Nanobody substitutions against a mycolyltransferase

This site on a Mycobacteriales mycolyltransferase poses a problem of mixed chemistry. A binder has to cover a helical patch of leucine and alanine, flanked by glycines that offer only backbone, while accommodating the acidic and aromatic side chains nearby.

Target sequence: MAFEVTGAIGDHYNEAGGASSPLGEPTSAEQDAPNGGKFQEFTGGVIYFKLPTGAKTVYGAIRLAWEAEGGAGGRLGYPTTDEQDIDGGKISQFENGSISYSIADDAVTVNA

Starting nanobody: EVQLVESGGGVVQPGGSLRLSCAASGFPFSIYLMYWYRQAAGIERELIAAIDSGGIKAYVDSVKGRFTISRDNSENTMYLQMNSLRAEDTGLYYCATTEHTPREGIEHYWGQGTLVTVSS

A model of the two together, with the target as the first chain:
């Protein structure tokens, strides 16, 4: 089954490399999310969209931790950045905190 | 209906090992994210490990290197291999999964838990 990836989520997906990116192929249609946002699922992660921050990607170990915290409807809220490199790992920022992943420790830390 | 049944808990000495299992039914297990949480007395339930449908894993710092999460999609079962157990690992261990809801975000489904006691 093929899903279209359109709108602001589609722009973000294509800028990241589309199906060639770590996201891979879409696995759902675009759907409504809490507080007027949208999201779409992919084999390798998710893209969430809400104004004013725009579309942001969450994937990997950070996605697992974020969704364990309730995702966009949870205490951290929507992603406000894409995943960013930091010294020794990765970090994603959210409305009410951040989640980091340490490569050396193979572990996540939730900072709310 | 989503059902998660944990097993494998018990009493073990410090330094020992246990393997927990979570038998899942009532949902398409192979495409769902799966989680282990634990709850010590007087403390809120805490995430300890997670695994996605493709086998990407996440651990919190307190269990890294000692615990290994895995899944067998053909058996609808998730596992937690716990090695080098410490007294502070004592608690009720919950299997969990999540479902996306367009209005509220993520909804958690929980098992009833299996008790792990680490004592001499």
């Amino acid at each position: 089954m093929a899903f279209e990836v359109t709108g602001a989520i589609g722009d973000h997906y294509n800028e990241a490399g589309g199906a060639s990116s770590p996201l891979g192929e879409p696995t759902s249609a675009e759907q409504d999310a809490p507080n007027g946002g949208k999201f779409q699922e992919f084999t390798g992660g998710v893209i969430y969209f809400k104004l004013p921050t725009g579309a942001k990607t969450v994937y990997g170990a950070i996605r697992l931790a974020w969704e364990a915290e309730g995702g966009a409807g949870g205490r951290l809220g929507y992603p406000t950045t894409d995943e960013q490199d930091i010294d020794g790992g990765k970090i994603s920022q959210f409305e009410n905190g951040s989640i980091s992943y340490s490569i050396a420790d193979d572990a996540v830390t939730v900072n709310a | 209906e989503v059902q998660l049944v944990e097993s494998g808990g018990g009493v073990v000495q410090p330094g020992g090992s246990l393997r927990l299992s979570c038998a899942a039914s009532g949902f398409p297990f192979s495409i769902y994210l799966m989680y282990w949480y634990r709850q010590a007395a007087g403390i809120e339930r805490e995430l300890i490990a997670a695994i996605d449908s493709g086998g990407i894993k996440a651990y919190v710092d307190s269990v890294k290197g000692r615990f290994t999460i895995s899944r067998d999609n053909s058996e609808n079962t998730m596992y937690l291999q716990m090695n080098s157990l410490r007294a502070e690992d004592t608690g009720l261990y919950y299997c969990a999964t999540t479902e996306h809801t367009p209005r509220e975000g993520i909804e958690h489904y929980w098992g009833q838990g299996t008790l792990v006691t680490v004592s001499s």

All structures and binding changes here come from computational prediction, and none is measured at the bench. Residues are numbered sequentially along each chain, not by an antibody scheme. Each design modifies the working design, meaning the best binder so far.

1. P102->V changes a CDR3 proline that rests against target D32. With it in place, predicted binding stays about level. The valine only grazes target Q31 and D32, which suggests that the proline ring contributes little that is essential. P102 stays.

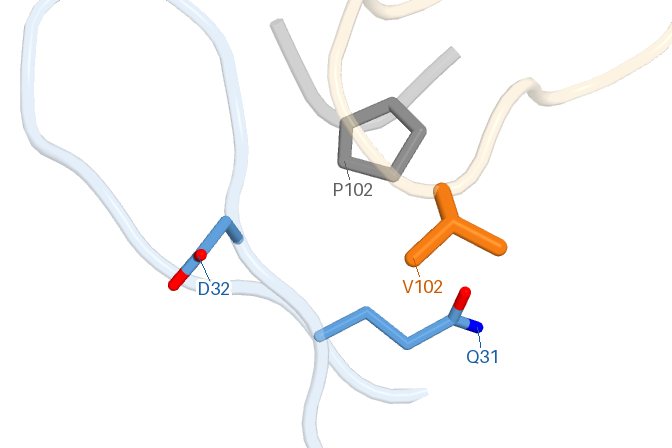
P102->V near target Q31 and D32, with the old side chain in gray, the new one in orange and target residues in blue. Only one of the repeated predictions is pictured each time, with dashes for its possible hydrogen bonds; the discussion ignores those that don't recur across predictions.

2. I56->T alters a CDR2 isoleucine lying against target G60. Predicted call: does little or nothing to binding. Threonine keeps the G60 contact, perhaps because it shares isoleucine's branch at the beta carbon. I56 stays.

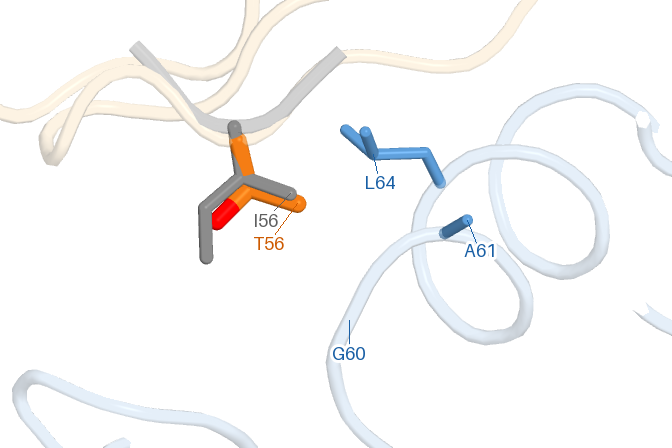
I56->T with target G60, A61 and L64.

3. G54->L adds a side chain at a CDR2 position with no consistent target contact. If you make this substitution, predicted binding goes up. The leucine meets target G44, plausibly extending the buried surface. Binder I31 also reaches target T27, and binder K64 gains contacts with target D105 and D106, although some packing on target A61 and A68 is lost. L54 enters the working design.

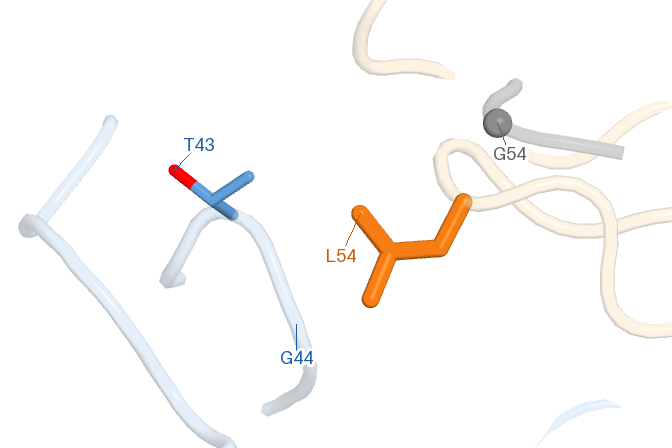
G54->L with target T43 and G44.

4. Y35->L replaces a CDR1 tyrosine that touches target L64 and hydrogen-bonds to its backbone. The variant is predicted to bring no real gain or loss. Leucine settles against target A68, binder Y37 bonds to that residue's backbone, and binder L47 meets target A65 and A68. These gains may offset the lost tyrosine bond and reduced contact from binder I31 and L33. Y35 stays.

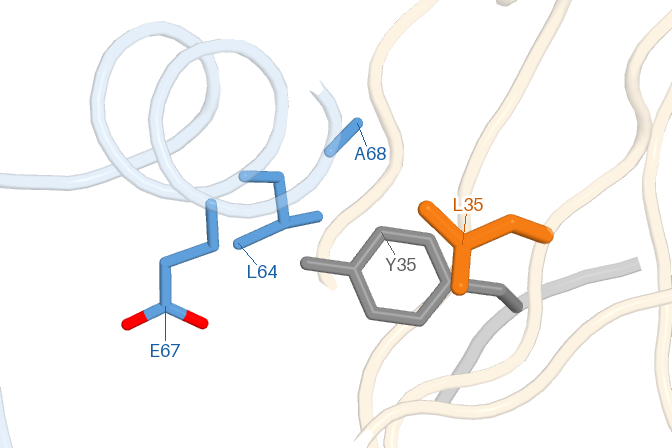
Y35->L with target L64, E67 and A68.

5. L33->W + I51->P changes a CDR1 leucine lying across target R63, L64 and E67, and a CDR2 isoleucine that just brushes target L64. In this variant, the modelled interaction is greatly weakened, and no reliable pose emerges. Tryptophan may crowd the helix, or proline may distort the binder's backbone, but the effects cannot be separated. Neither is kept.

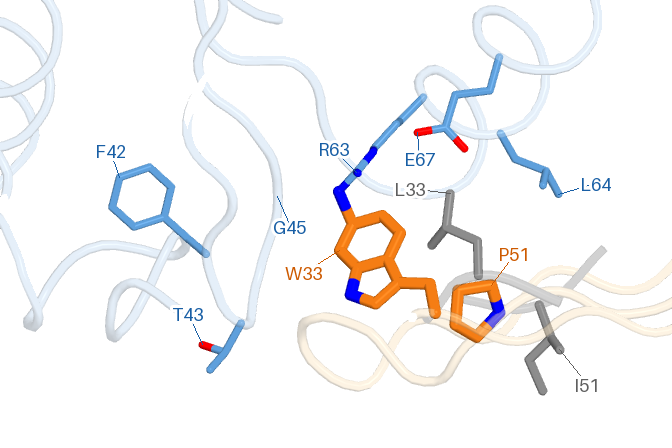
L33->W + I51->P with target F42, T43, G45, R63, L64 and E67.

6. H100->M replaces a CDR3 histidine that sits among target F39, E41, Y48 and E67 and hydrogen-bonds to Y48 and E67. Carrying it, the binder is severely impaired in predicted binding relative to the working design. Its placement is too uncertain to read contacts, but methionine probably cannot replace a flat ring with polar nitrogens. H100 stays.

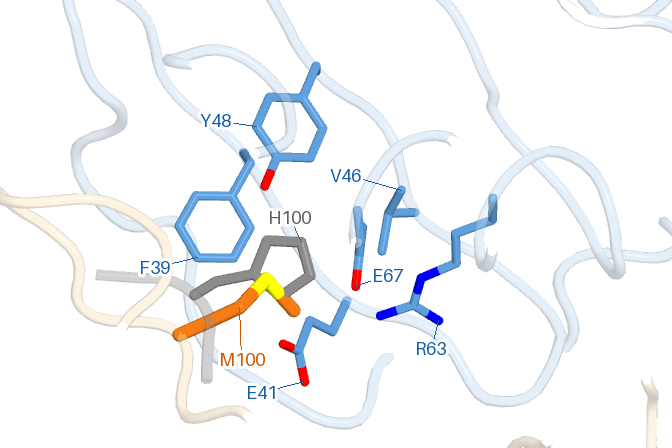
H100->M with target F39, E41, Y48 and E67.

7. I106->L rearranges a CDR3 side chain that contacts target E67 and G70. With it in place, predicted binding falls. Leucine touches the same residues, and contacts around target A68 grow, while the binder loses its hold on target T27 and T43 and the contact from its L33 to target R63. The moved branch may seat the loop less well, though the local contacts do not explain the drop. I106 stays.

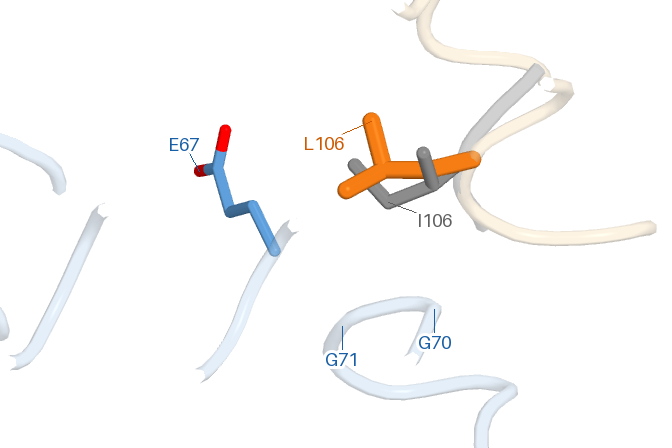
I106->L with target E67, G70 and G71.

8. H100->L returns to the histidine that bonds to target Y48 and E67. Predicted call: sharply reduces binding. The model finds no dependable arrangement for the complex. Taken with methionine, this suggests that hydrophobic bulk alone does not suit these aromatic and acidic surroundings. H100 stays.

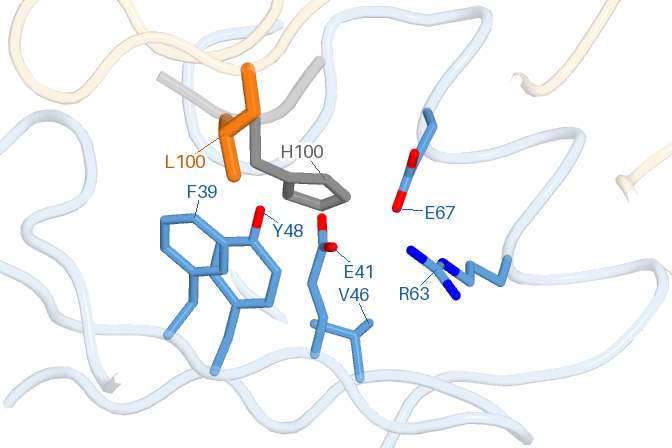
H100->L with target F39, E41, Y48 and E67.

9. I56->S shortens the isoleucine, which now contacts target G60 and A61. If you make this substitution, predicted binding goes down. Serine reaches G60 but not A61. Since threonine is tolerated in the earlier background, the likely cost is lost branching and bulk rather than the added hydroxyl. I56 stays.

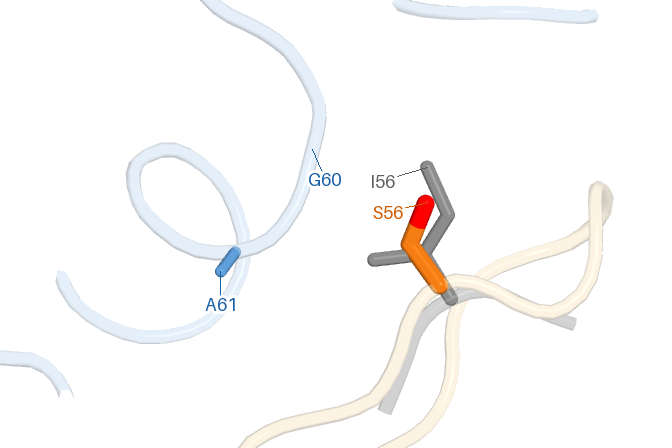
I56->S with target G60 and A61.

10. Y35->N puts a small amide in place of the tyrosine that engages target L64. The variant is one to drop, as it is predicted to bind far worse. No trustworthy pose results. Leucine also gives up the tyrosine's hydrogen bond without such a penalty, so this position probably needs nonpolar bulk.

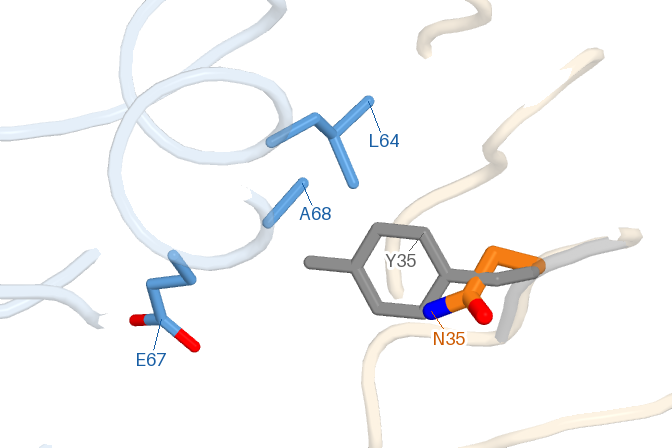
Y35->N, laid onto the earlier design's pose, with target L64, E67 and A68.

11. D52->W enlarges a CDR2 aspartate that lies against target L64. In this variant, the computed interaction is much weakened, and the binder cannot be placed with confidence. An indole may be too large this close to the helix, although loss of the charge could also matter. D52 stays.

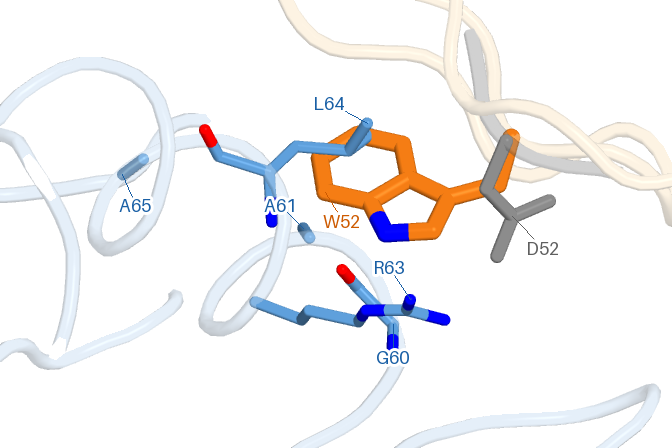
D52->W, laid onto the earlier design's pose, with target G60, A61, R63, L64 and A65.

12. I56->L swaps the isoleucine over target G60 and A61 for its isomer. Carrying it, the binder is expected to be heavily impaired in binding, and its pose is unresolved. Size and hydrophobicity hardly change, so shape is the likely cause: isoleucine and threonine branch at the beta carbon, whereas serine and leucine do not. I56 stays.

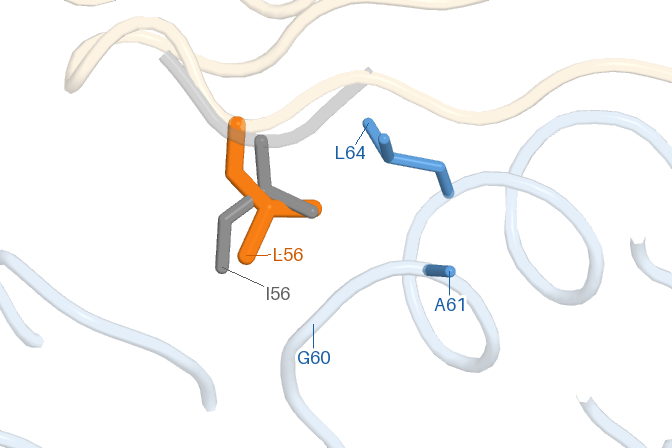
I56->L with target G60, A61 and L64.

13. I106->H brings a polar ring to the position resting on target E67 and G70. With it in place, predicted binding falls steeply, leaving no reliable contacts to inspect. Together with the leucine result, this points to a preference for isoleucine's particular nonpolar shape. I106 stays.

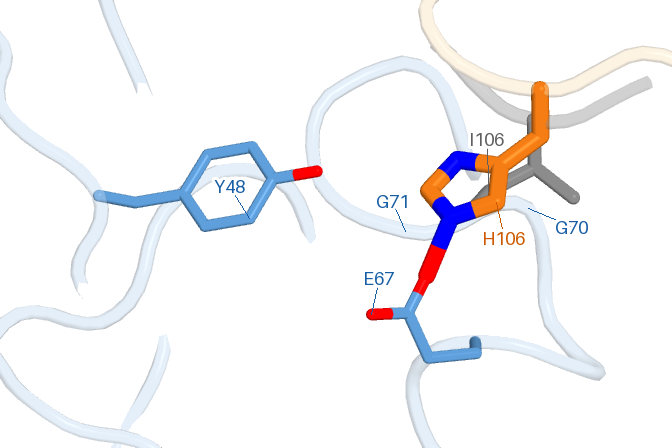
I106->H with target Y48, E67, G70 and G71.

14. H108->F replaces a CDR3 histidine that only skims target E67 and A68. Predicted call: greatly enhances binding. Phenylalanine presses onto A68, and binder T98 gains a hydrogen bond to target E67, while binder K64 loses its packing against target D105. A nonpolar ring probably covers the alanine methyl better than imidazole does. F108 joins L54 in the working design.

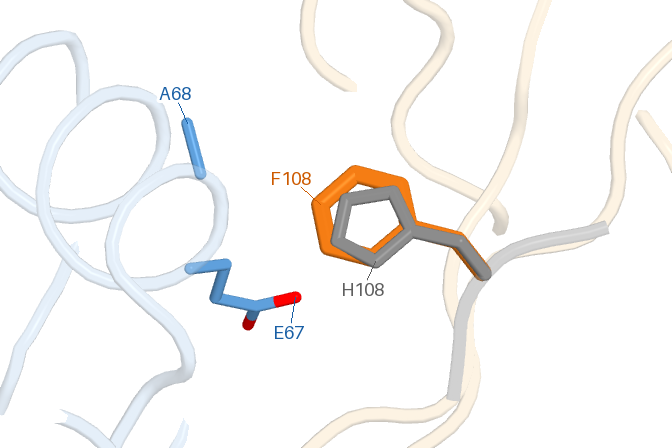
H108->F with target E67 and A68.

15. T98->Y enlarges the CDR3 threonine that now hydrogen-bonds to target E67. If you make this substitution, predicted binding goes far down. Tyrosine keeps the bond and adds packing on E67, so its own contacts do not explain the loss. Its bulk may displace other parts of the binder: contacts form at target A61 and A68, but binder I31, L33 and S53 let go of target T27, E67 and T43, respectively. T98 stays.

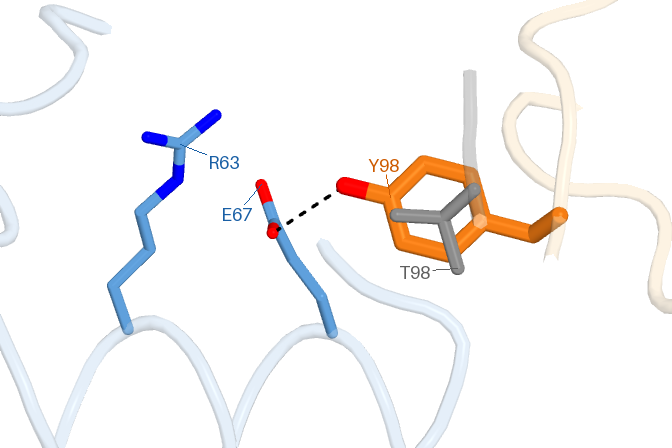
T98->Y with target R63 and E67.

16. I51->V trims the CDR2 isoleucine that has only a glancing contact with target L64. The variant shows no clear gain or loss in predicted binding. Valine is equally marginal against L64, consistent with a position that contributes little directly to the interface. I51 stays.

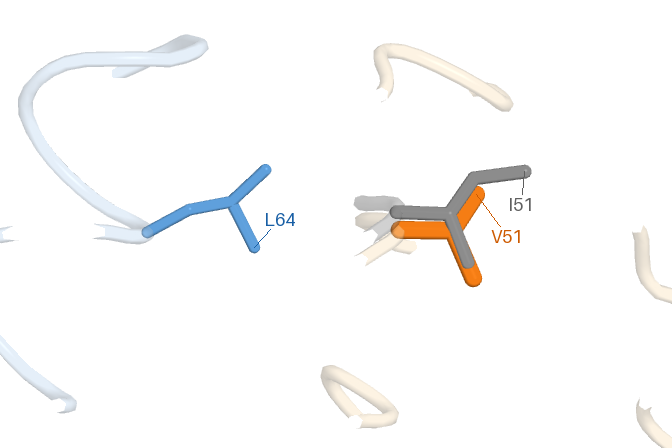
I51->V with target L64.

17. Y35->I + R103->P changes the tyrosine that contacts target L64 and A68 and bonds to the L64 backbone, along with a CDR3 arginine that brushes target P34. In this variant, the predicted interaction is strengthened. The pose shifts, with I35 resting on target A68 and P103 lightly touching target D32, A33 and P34. Binder Y37 bonds to the A68 backbone and binder L47 covers target A65 and A68, while binder I31 and L33 give up contacts. Isoleucine may let the framework settle onto the helix, and proline may stiffen CDR3, but neither can be credited alone. Both are kept.

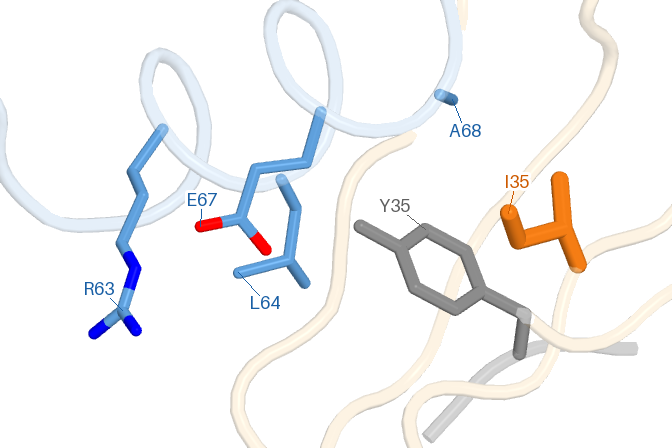
Y35->I with target R63, L64, E67 and A68.

The best design overall is design 17, which carries Y35->I + G54->L + R103->P + H108->F. It is predicted to bind far better than the start, and its interface is modelled with confidence.

Final nanobody: EVQLVESGGGVVQPGGSLRLSCAASGFPFSIYLMIWYRQAAGIERELIAAIDSLGIKAYVDSVKGRFTISRDNSENTMYLQMNSLRAEDTGLYYCATTEHTPPEGIEFYWGQGTLVTVSS

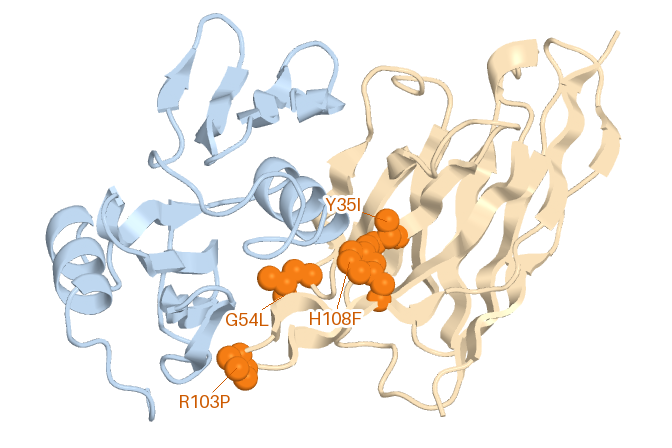
The whole final complex, with the target in pale blue, the binder in pale orange and side chains that differ from the start as orange spheres.

The predictions favor a binder that covers the target's helical patch with closely fitted, mostly nonpolar side chains. Binder L33, A50, D52, I56 and A58 surround target L64. Binder I35, L47 and F108 cover target A68, whose backbone accepts a hydrogen bond from binder Y37. At the edge, binder Y59 and D61 pair backbone to backbone with target V108, and binder K64 forms a salt bridge with target D105, though no substitution tests these positions.

On the binder, the favored choices are phenylalanine at 108, nonpolar bulk at 35, a beta-branched residue at 56, isoleucine at 106 and histidine at 100. In the final pose that histidine touches only target F39, so its ring shape may matter as much as its hydrogen bonds. Leucine is favored over glycine at 54, although its target contact does not persist in that pose. Valine is tolerated at 51 and 102, and proline at 103 is supported only alongside I35.

The predictions argue against large aromatics at binder positions 52 and 98, a small polar residue at 35, aliphatic replacements at 100, and tryptophan at 33 combined with proline at 51. They also caution against treating leucine and isoleucine as interchangeable at 56 and 106, where the binder lies against target glycines.